Fitting a nanobody to the strands of a polyketide cyclase/dehydrase

An exposed stretch of beta strand poses an awkward chemical problem for a binder. Its backbone offers hydrogen bonds, but only at the proper distance and angle, and small side chains such as valine, alanine and threonine provide little oily surface to bury. The site on this target, a polyketide cyclase/dehydrase, combined such strands with neighboring loops and a few charged groups. The binder was a nanobody of 119 residues. All the structures and outcomes here were computed, and none was checked by experiment.

Target sequence: MASIHREVLIDAPPEQVWDAARDIGALHTRLVPGFVVATLLEEGARVVTFGNGMVVREPILDVSDERRRIAWGAEGTPMTHYSASFQVIAENGRTRGVWIADLLPNAMAPQVAAMMEEGLAAMKKAMESNRGS

Starting nanobody: QGQLVESGGGLVQPGGSLRLSCADAGSTFSKSVMAWYRQAPGKERELVARIDILGYPYYADFVKGRFTISRDNAKSTLYLQMNSLKPEDTAMYYCARIKIGPNTLDPYWGQGTRVTVSA

The two are predicted to dock like this:
């Protein structure tokens, strides 16, 4: 199993970033516009369309306001296992966003890591654009 | 909008196989998410399988590895190979071309092909 850890420092209040992240149906408009282009809610899951045309069903595993953490799976991909979390950590009035993904097969790790980096870059852009630009 | 025409349905014994086909007369097949749905008498239409424009499939839980969705962009044709068929698989099977809006899944439906699995 591969485990990927990626972080981003976002110059925006952590409560603002978490409010966007917890709004699970609004990926394409709030958290990561452009990286995600459509989000459809289903019972217990979201169906996410990425900018490259990939369509992934993401079962929602946990949403914790106390921990500012959301966890999800992925279905409809070449992966045989995927579990991920995103956590907002307050850091000197700014936000450290932490995305961890555990997956199989290990050979998918480079592609998943690249997508995670793109997603965090889109998130940084979106959250910093809204902070009172 | 191009029409979707399903074929390959029929009557089969439990444990048998069928291959469904869906010809898309439109020009957007290769740029569209495609799906198979089914509707049994007295039930709502339900997703069987979906395949995105990259060719990645998603299957409903009840499929359990028995069905395989595939697409041939050169022929603008969607397929569903159905193996190990059970009486519970008896339904009208519909091809769909899915338009994905920001907050919607908008299917364009074919007319359907009937699958009957009976002992």
């Amino acid at each position: 199993m591969a485990s990927i850890h990626r972080e981003v420092l976002i110059d925006a209040p952590p409560e603002q970033v978490w409010d966007a992240a917890r709004d699970i149906g609004a990926l394409h408009t709030r958290l990561v516009p452009g990286f995600v282009v459509a989000t459809l809610l289903e019972e217990g899951a979201r169906v996410v369309t990425f900018g490259n045309g990939m369509v992934v069903r993401e079962p929602i595993l946990d949403v914790s306001d106390e921990r500012r953490r959301i966890a999800w799976g992925a279905e409809g991909t070449p992966m045989t296992h995927y579990s991920a979390s995103f956590q907002v950590i307050a850091e000197n009035g700014r936000t450290r966003g932490v995305w961890i993904a555990d997956l199989l097969p290990n050979a998918m790790a480079p592609q998943v890591a690249a997508m995670m980096e793109e997603g965090l870059a889109a998130m940084k852009k979106a959250m910093e654009s809204n902070r009172g630009s | 909008q191009g029409q979707l025409v399903e074929s390959g349905g029929g009557l089969v014994q439990p444990g048998g196989s069928l291959r469904l086909s869906c010809a898309d007369a439109g020009s957007t097949f290769s740029k569209s998410v495609m799906a198979w749905y089914r509707q049994a008498p007295g039930k709502e239409r339900e997703l069987v399988a979906r395949i995105d424009i990259l060719g990645y499939p998603y299957y409903a839980d009840f499929v359990k590895g028995r069905f395989t969705i595939s697409r041939d962009n050169a022929k603008s044709t969607l397929y569903l190979q159905m193996n190990s068929l059970k009486p519970e698989d008896t339904a009208m099977y519909y091809c769909a071309r899915i338009k994905i809006g920001p907050n919607t899944l908008d299917p364009y439906w074919g007319q359907g092909t009937r699958v009957t699995v009976s002992a």

Residues are numbered sequentially along each chain, without an antibody numbering scheme. At the start, the nanobody's second binding loop, CDR2, lay along the target strand from G53 to R57 and reached the target loop from E75 to P78. In CDR3, P102 made hydrogen bonds through its backbone to target H28 and T39, while L105 rested against target L40. Each trial altered the best design so far, called the parent, and every substitution was in the nanobody.

1. I53V+N103Q changed a CDR2 isoleucine that lay against target G53 and a CDR3 asparagine that grazed target G25, H28, T39 and L40. The variant ranked far higher and became the parent. V53 kept the contact with G53 and added a hydrogen bond between their backbones, while Q103 had no stable partner. Binder V33 also gained packing against target V55, as did binder D52 against target M54. The shorter valine may have let the backbones draw closer, although the gain belonged to the pair of substitutions.

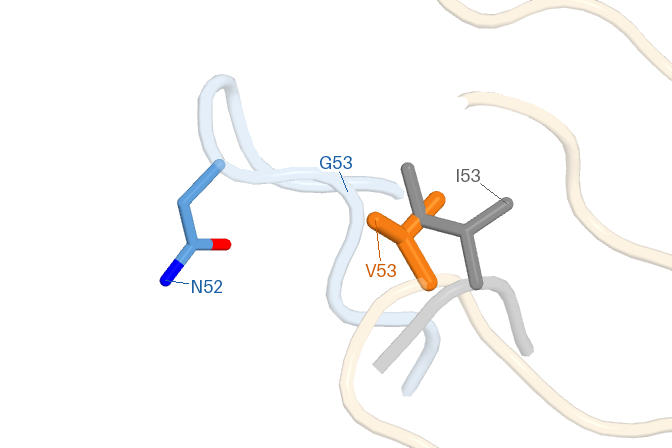
I53V beside target N52 and G53, with the old side chain in gray, the new one in orange and target residues in blue. Each close-up shows one of several predicted models, with close polar atoms joined by dashes; the discussion ignores those that don't recur across predictions.

2. D52L+L54W put larger hydrophobic groups at two CDR2 positions. D52 had touched target M54 and V55 and hydrogen bonded to the V55 backbone, and L54 had leaned on M54. This pair ranked far lower. No reliable binding arrangement emerged, so the new contacts were unknown. Leucine cannot reproduce the hydrogen bond of an aspartate side chain, and tryptophan needs much more room than leucine, so either could have been responsible.

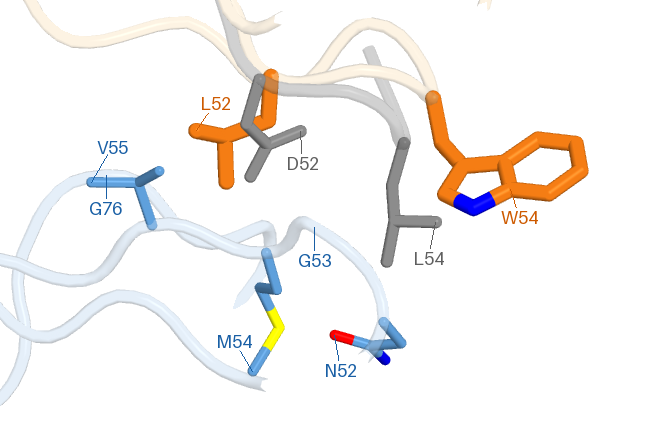
D52L+L54W laid onto the parent's pose, near target G53, M54 and V55.

3. P57K+Y58V replaced a CDR2 proline that brushed target G76 and the adjacent tyrosine, which covered target R57, E75 and G76. The ranking fell steeply, and the nanobody could not be placed with confidence. Valine probably lacked the reach to span that patch, though losing the rigid proline or adding a charge could also have mattered.

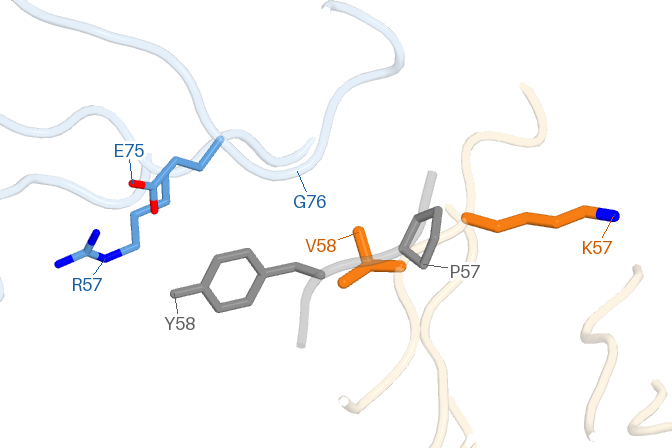
P57K+Y58V with target R57, E75 and G76.

4. V53S+G101M altered the valine that was packed and backbone bonded to target G53, along with a CDR3 glycine in slight contact with target V37. It ranked far below the parent, with no dependable picture of the complex. Serine has the same backbone groups as valine but less preference for an extended shape, which may have loosened the pairing. Methionine could equally have crowded a turn suited to glycine.

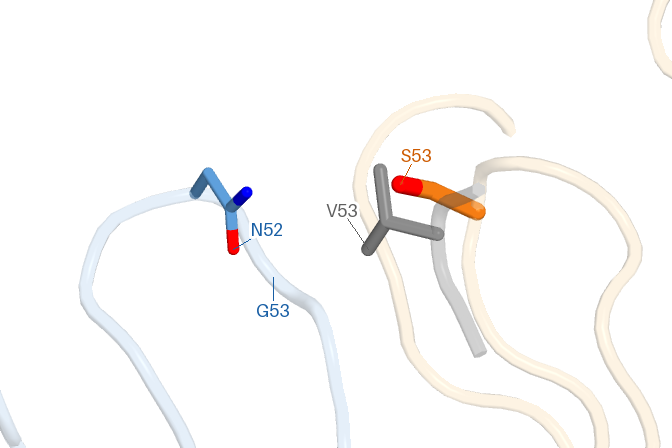
V53S laid onto the parent's pose, beside target N52 and G53.

5. Y56F removed only the hydroxyl from a CDR2 ring that sat against target M54 and P78. The result ranked far lower. Phenylalanine retained both contacts, but the backbone hydrogen bond between binder V53 and target G53 disappeared. The hydroxyl may have helped position CDR2 as a whole, although the contacts did not show how.

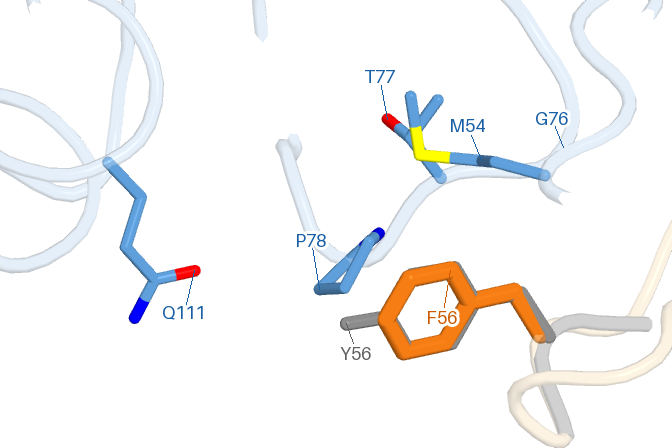
Y56F among target M54, G76, T77, P78 and Q111.

6. V33I added one carbon to a CDR1 side chain that touched target V55. This variant ranked higher, and I33 was carried forward. Its partner was still V55, so the likely benefit was a snugger fit at an existing hydrophobic contact. Isoleucine keeps valine's branching next to the backbone while reaching a little farther.

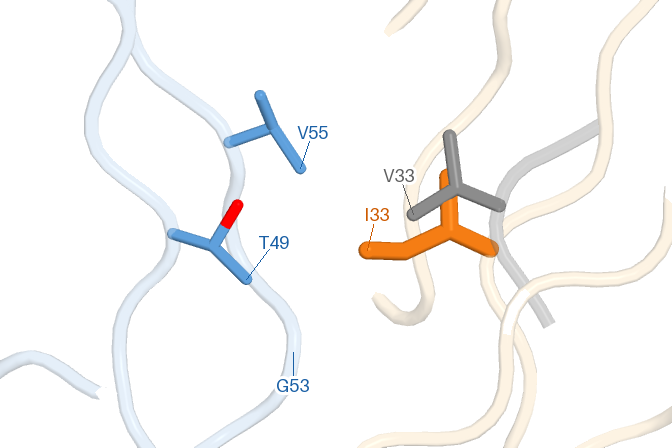
V33I with target T49, G53 and V55.

7. R50Q+D52Y exchanged two charged CDR2 residues for neutral ones. R50 had lain against target V55, and D52 had contacted M54 and V55 while bonding to the V55 backbone. The design dropped far below the parent, and its placement on the target was uncertain. A tyrosine was probably too long to put a polar group where aspartate had held one, but the loss of arginine could not be judged separately.

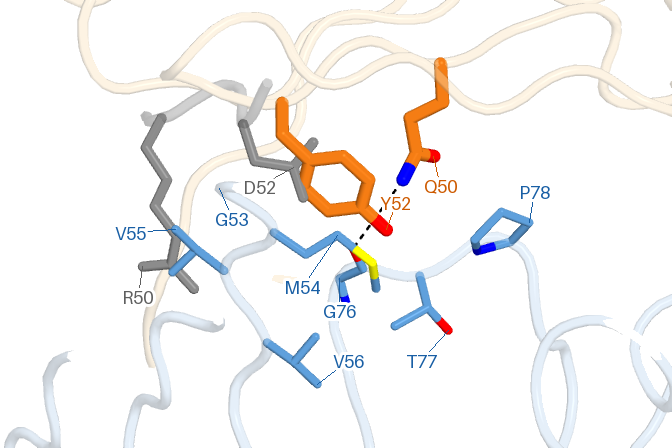
R50Q+D52Y near target G53 to V56 and G76 to P78.

8. Q103N+L105P restored the original asparagine and introduced a proline into CDR3. In the current parent, this loop's contacts differed from those at the start: Q103 shared a backbone hydrogen bond with target V37, and L105 rested on target A38 and T49. The variant ranked far lower. N103 only skimmed V37, and P105 made no lasting contact. Proline has less reach than leucine and restricts the backbone, so it may have cost both the packing and the loop shape behind the hydrogen bond.

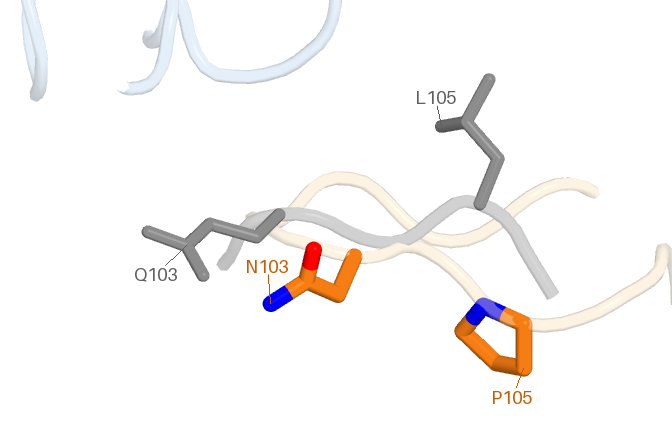
Q103N+L105P, with the parent laid onto the variant's pose.

9. I33F+G101I enlarged both the CDR1 residue on target V55 and the CDR3 glycine at the edge of target V37. A far lower ranking followed, without a trustworthy pose. A rigid ring may have overfilled a space that accepted valine and isoleucine. Alternatively, position 101 may have needed glycine, which would also fit trial 4.

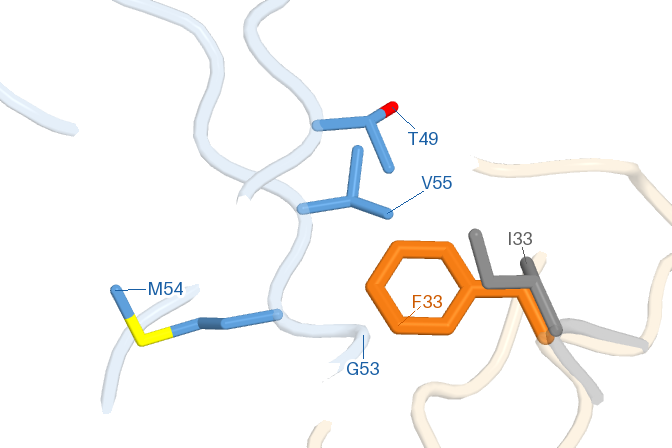
I33F laid onto the parent's pose, with target T49, G53, M54 and V55.

10. L105Q swapped the leucine on target A38 and T49 for a polar side chain of similar size. On its own, this substitution ranked far lower. Q105 found no consistent contact with the target. The methyl groups of alanine and threonine probably suited leucine, while offering an amide little in return for giving up water.

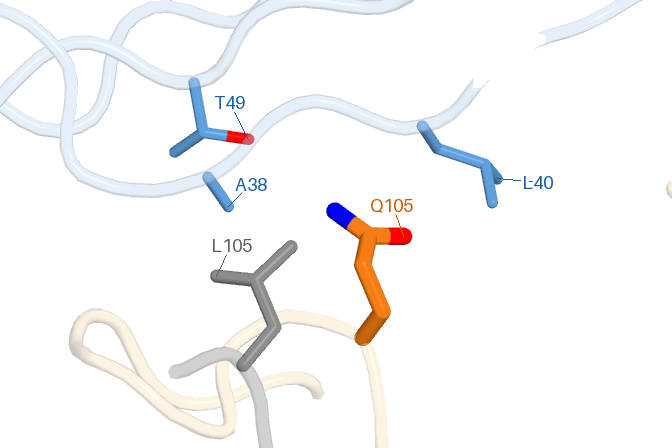
L105Q with target A38, L40 and T49.

11. D52Y+L105S changed the aspartate bonded to the backbone of target V55 and the leucine covering target A38 and T49. The combination ranked far lower and gave no credible binding geometry. It plausibly removed a hydrogen bond from CDR2 and a hydrophobic contact from CDR3 at once, leaving neither loop able to compensate for the other.

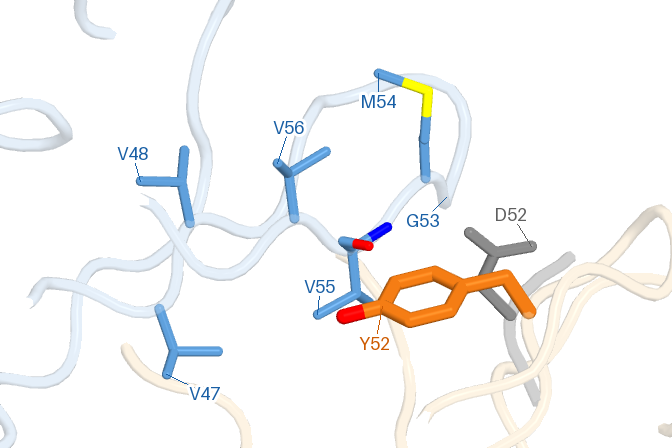
D52Y laid onto the parent's pose, near target V47, M54 and V55.

12. T104G+P107F involved two peripheral CDR3 residues: T104 grazed target V37, and P107 had no regular partner on the target. The pair ranked higher and became the new parent. G104 still only grazed V37, and F107 made no steady contact either. However, binder I100 left target G53 and settled against V37 and T49. Adding a glycine and removing a proline both free the backbone, so the loop may have relaxed into a better fit, though neither substitution was tested alone.

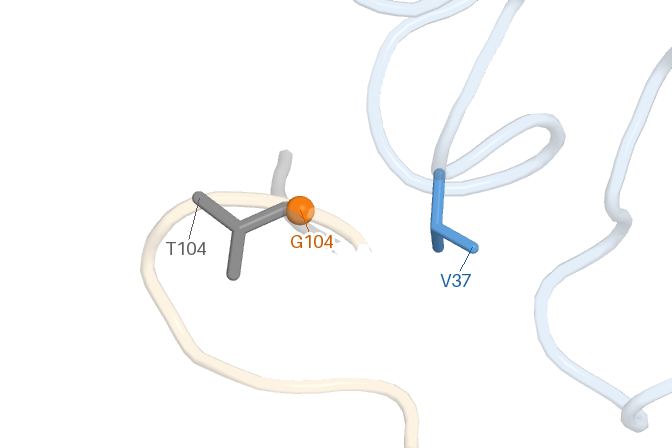
T104G beside target V37.

13. I100Y+L105W placed aromatic rings where isoleucine had met target V37 and T49 and leucine had met A38 and T49. This design ranked far lower, and its position on the target remained unresolved. With both residues converging on T49, two large rings may have been more than the patch could accommodate.

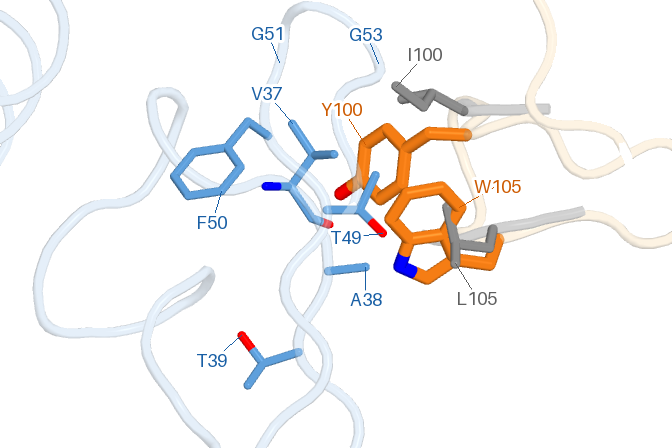
I100Y+L105W laid onto the parent's pose, near target V37, A38 and T49.

14. V53Q put a longer, polar side chain on the residue that packed against target G53 and paired with its backbone. It came out far lower in the ranking. The nanobody adopted a different pose, with Q53 against target L40. Taken with trials 1 and 4, this suggested that a compact, branched hydrophobic residue helped hold CDR2 in register with the strand.

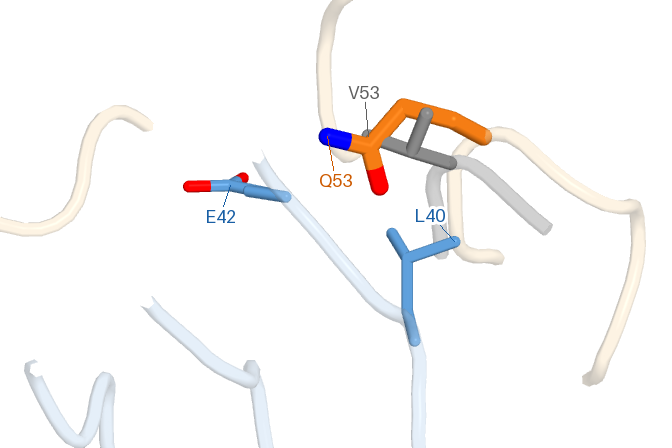
V53Q near target L40 and E42, with the parent laid onto the variant's pose.

15. P57N replaced only the proline that lightly touched target G76. The ranking was essentially unchanged, and the parent was kept. N57 brushed G76 and T77, and binder Y56 gained a hydrogen bond to target Q111 that brought no evident advantage. Proline therefore seemed dispensable, which pointed toward Y58V or the added lysine as the problem in trial 3.

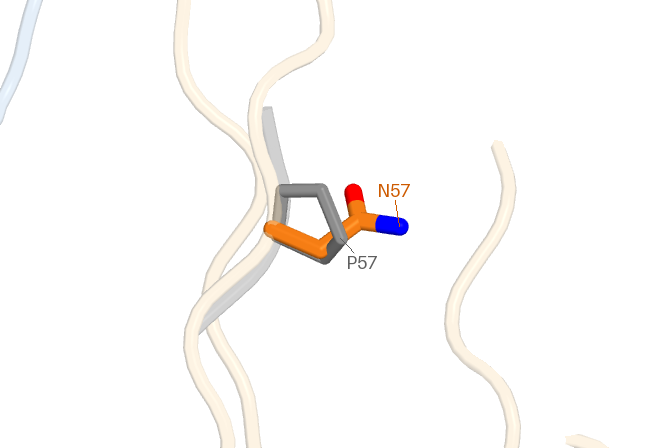
P57N in the nanobody.

16. L54H+Y58W changed the leucine on target M54 and the tyrosine spanning target R57, E75 and G76. The variant ranked far lower. H54 kept the M54 contact and added a hydrogen bond to the backbone of target N52, but W58 held only R57, and binder Y56 lost its contact with M54. The lost packing probably outweighed the new bond.

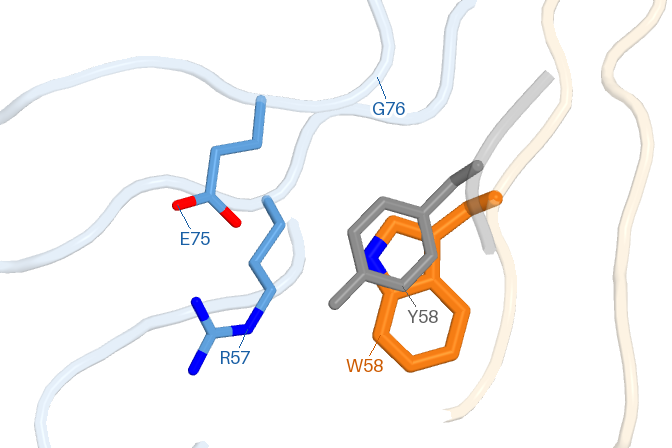
Y58W with target R57, E75 and G76.

The best design overall came from trial 12 and carried V33I+I53V+N103Q+T104G+P107F. It ranked far higher than the starting nanobody, and its interface was predicted with confidence.

Final nanobody: QGQLVESGGGLVQPGGSLRLSCADAGSTFSKSIMAWYRQAPGKERELVARIDVLGYPYYADFVKGRFTISRDNAKSTLYLQMNSLKPEDTAMYYCARIKIGPQGLDFYWGQGTRVTVSA

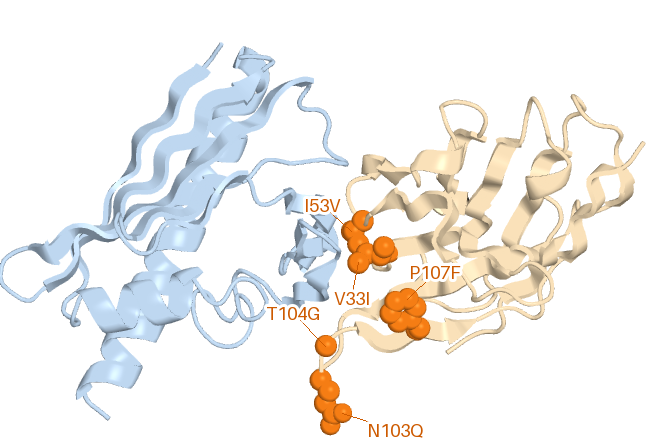
The whole final complex, with the target in pale blue, the nanobody in pale orange and side chains that differ from the start as orange spheres.

The predictions favored a binder that hydrogen bonded to the target's backbone at G53 and V55 and surrounded those bonds with closely fitted side chains. In CDR2, that meant a compact valine at 53 and a short, polar aspartate at 52, although D52 was never changed alone. Binder I33 and R50 covered target V55, with isoleucine preferred to valine at 33, and binder L54 covered target M54. Two tyrosines extended the interface to the target loop: Y56, which needed its hydroxyl, lay on M54, T77 and P78, and Y58 spanned R57, E75 and G76.

In CDR3, the predictions favored medium-sized aliphatic residues, I100 and L105, over target V37, A38 and T49. Room for variation lay at the margins, at binder positions 57, 104 and 107. The clearest things to avoid were glutamine at 53 or 105 and phenylalanine at 56, each of which ranked far lower alone. Paired substitutions also argued, less directly, against large rings at 33, 52, 54, 100 or 105, and against replacing Y58 or G101.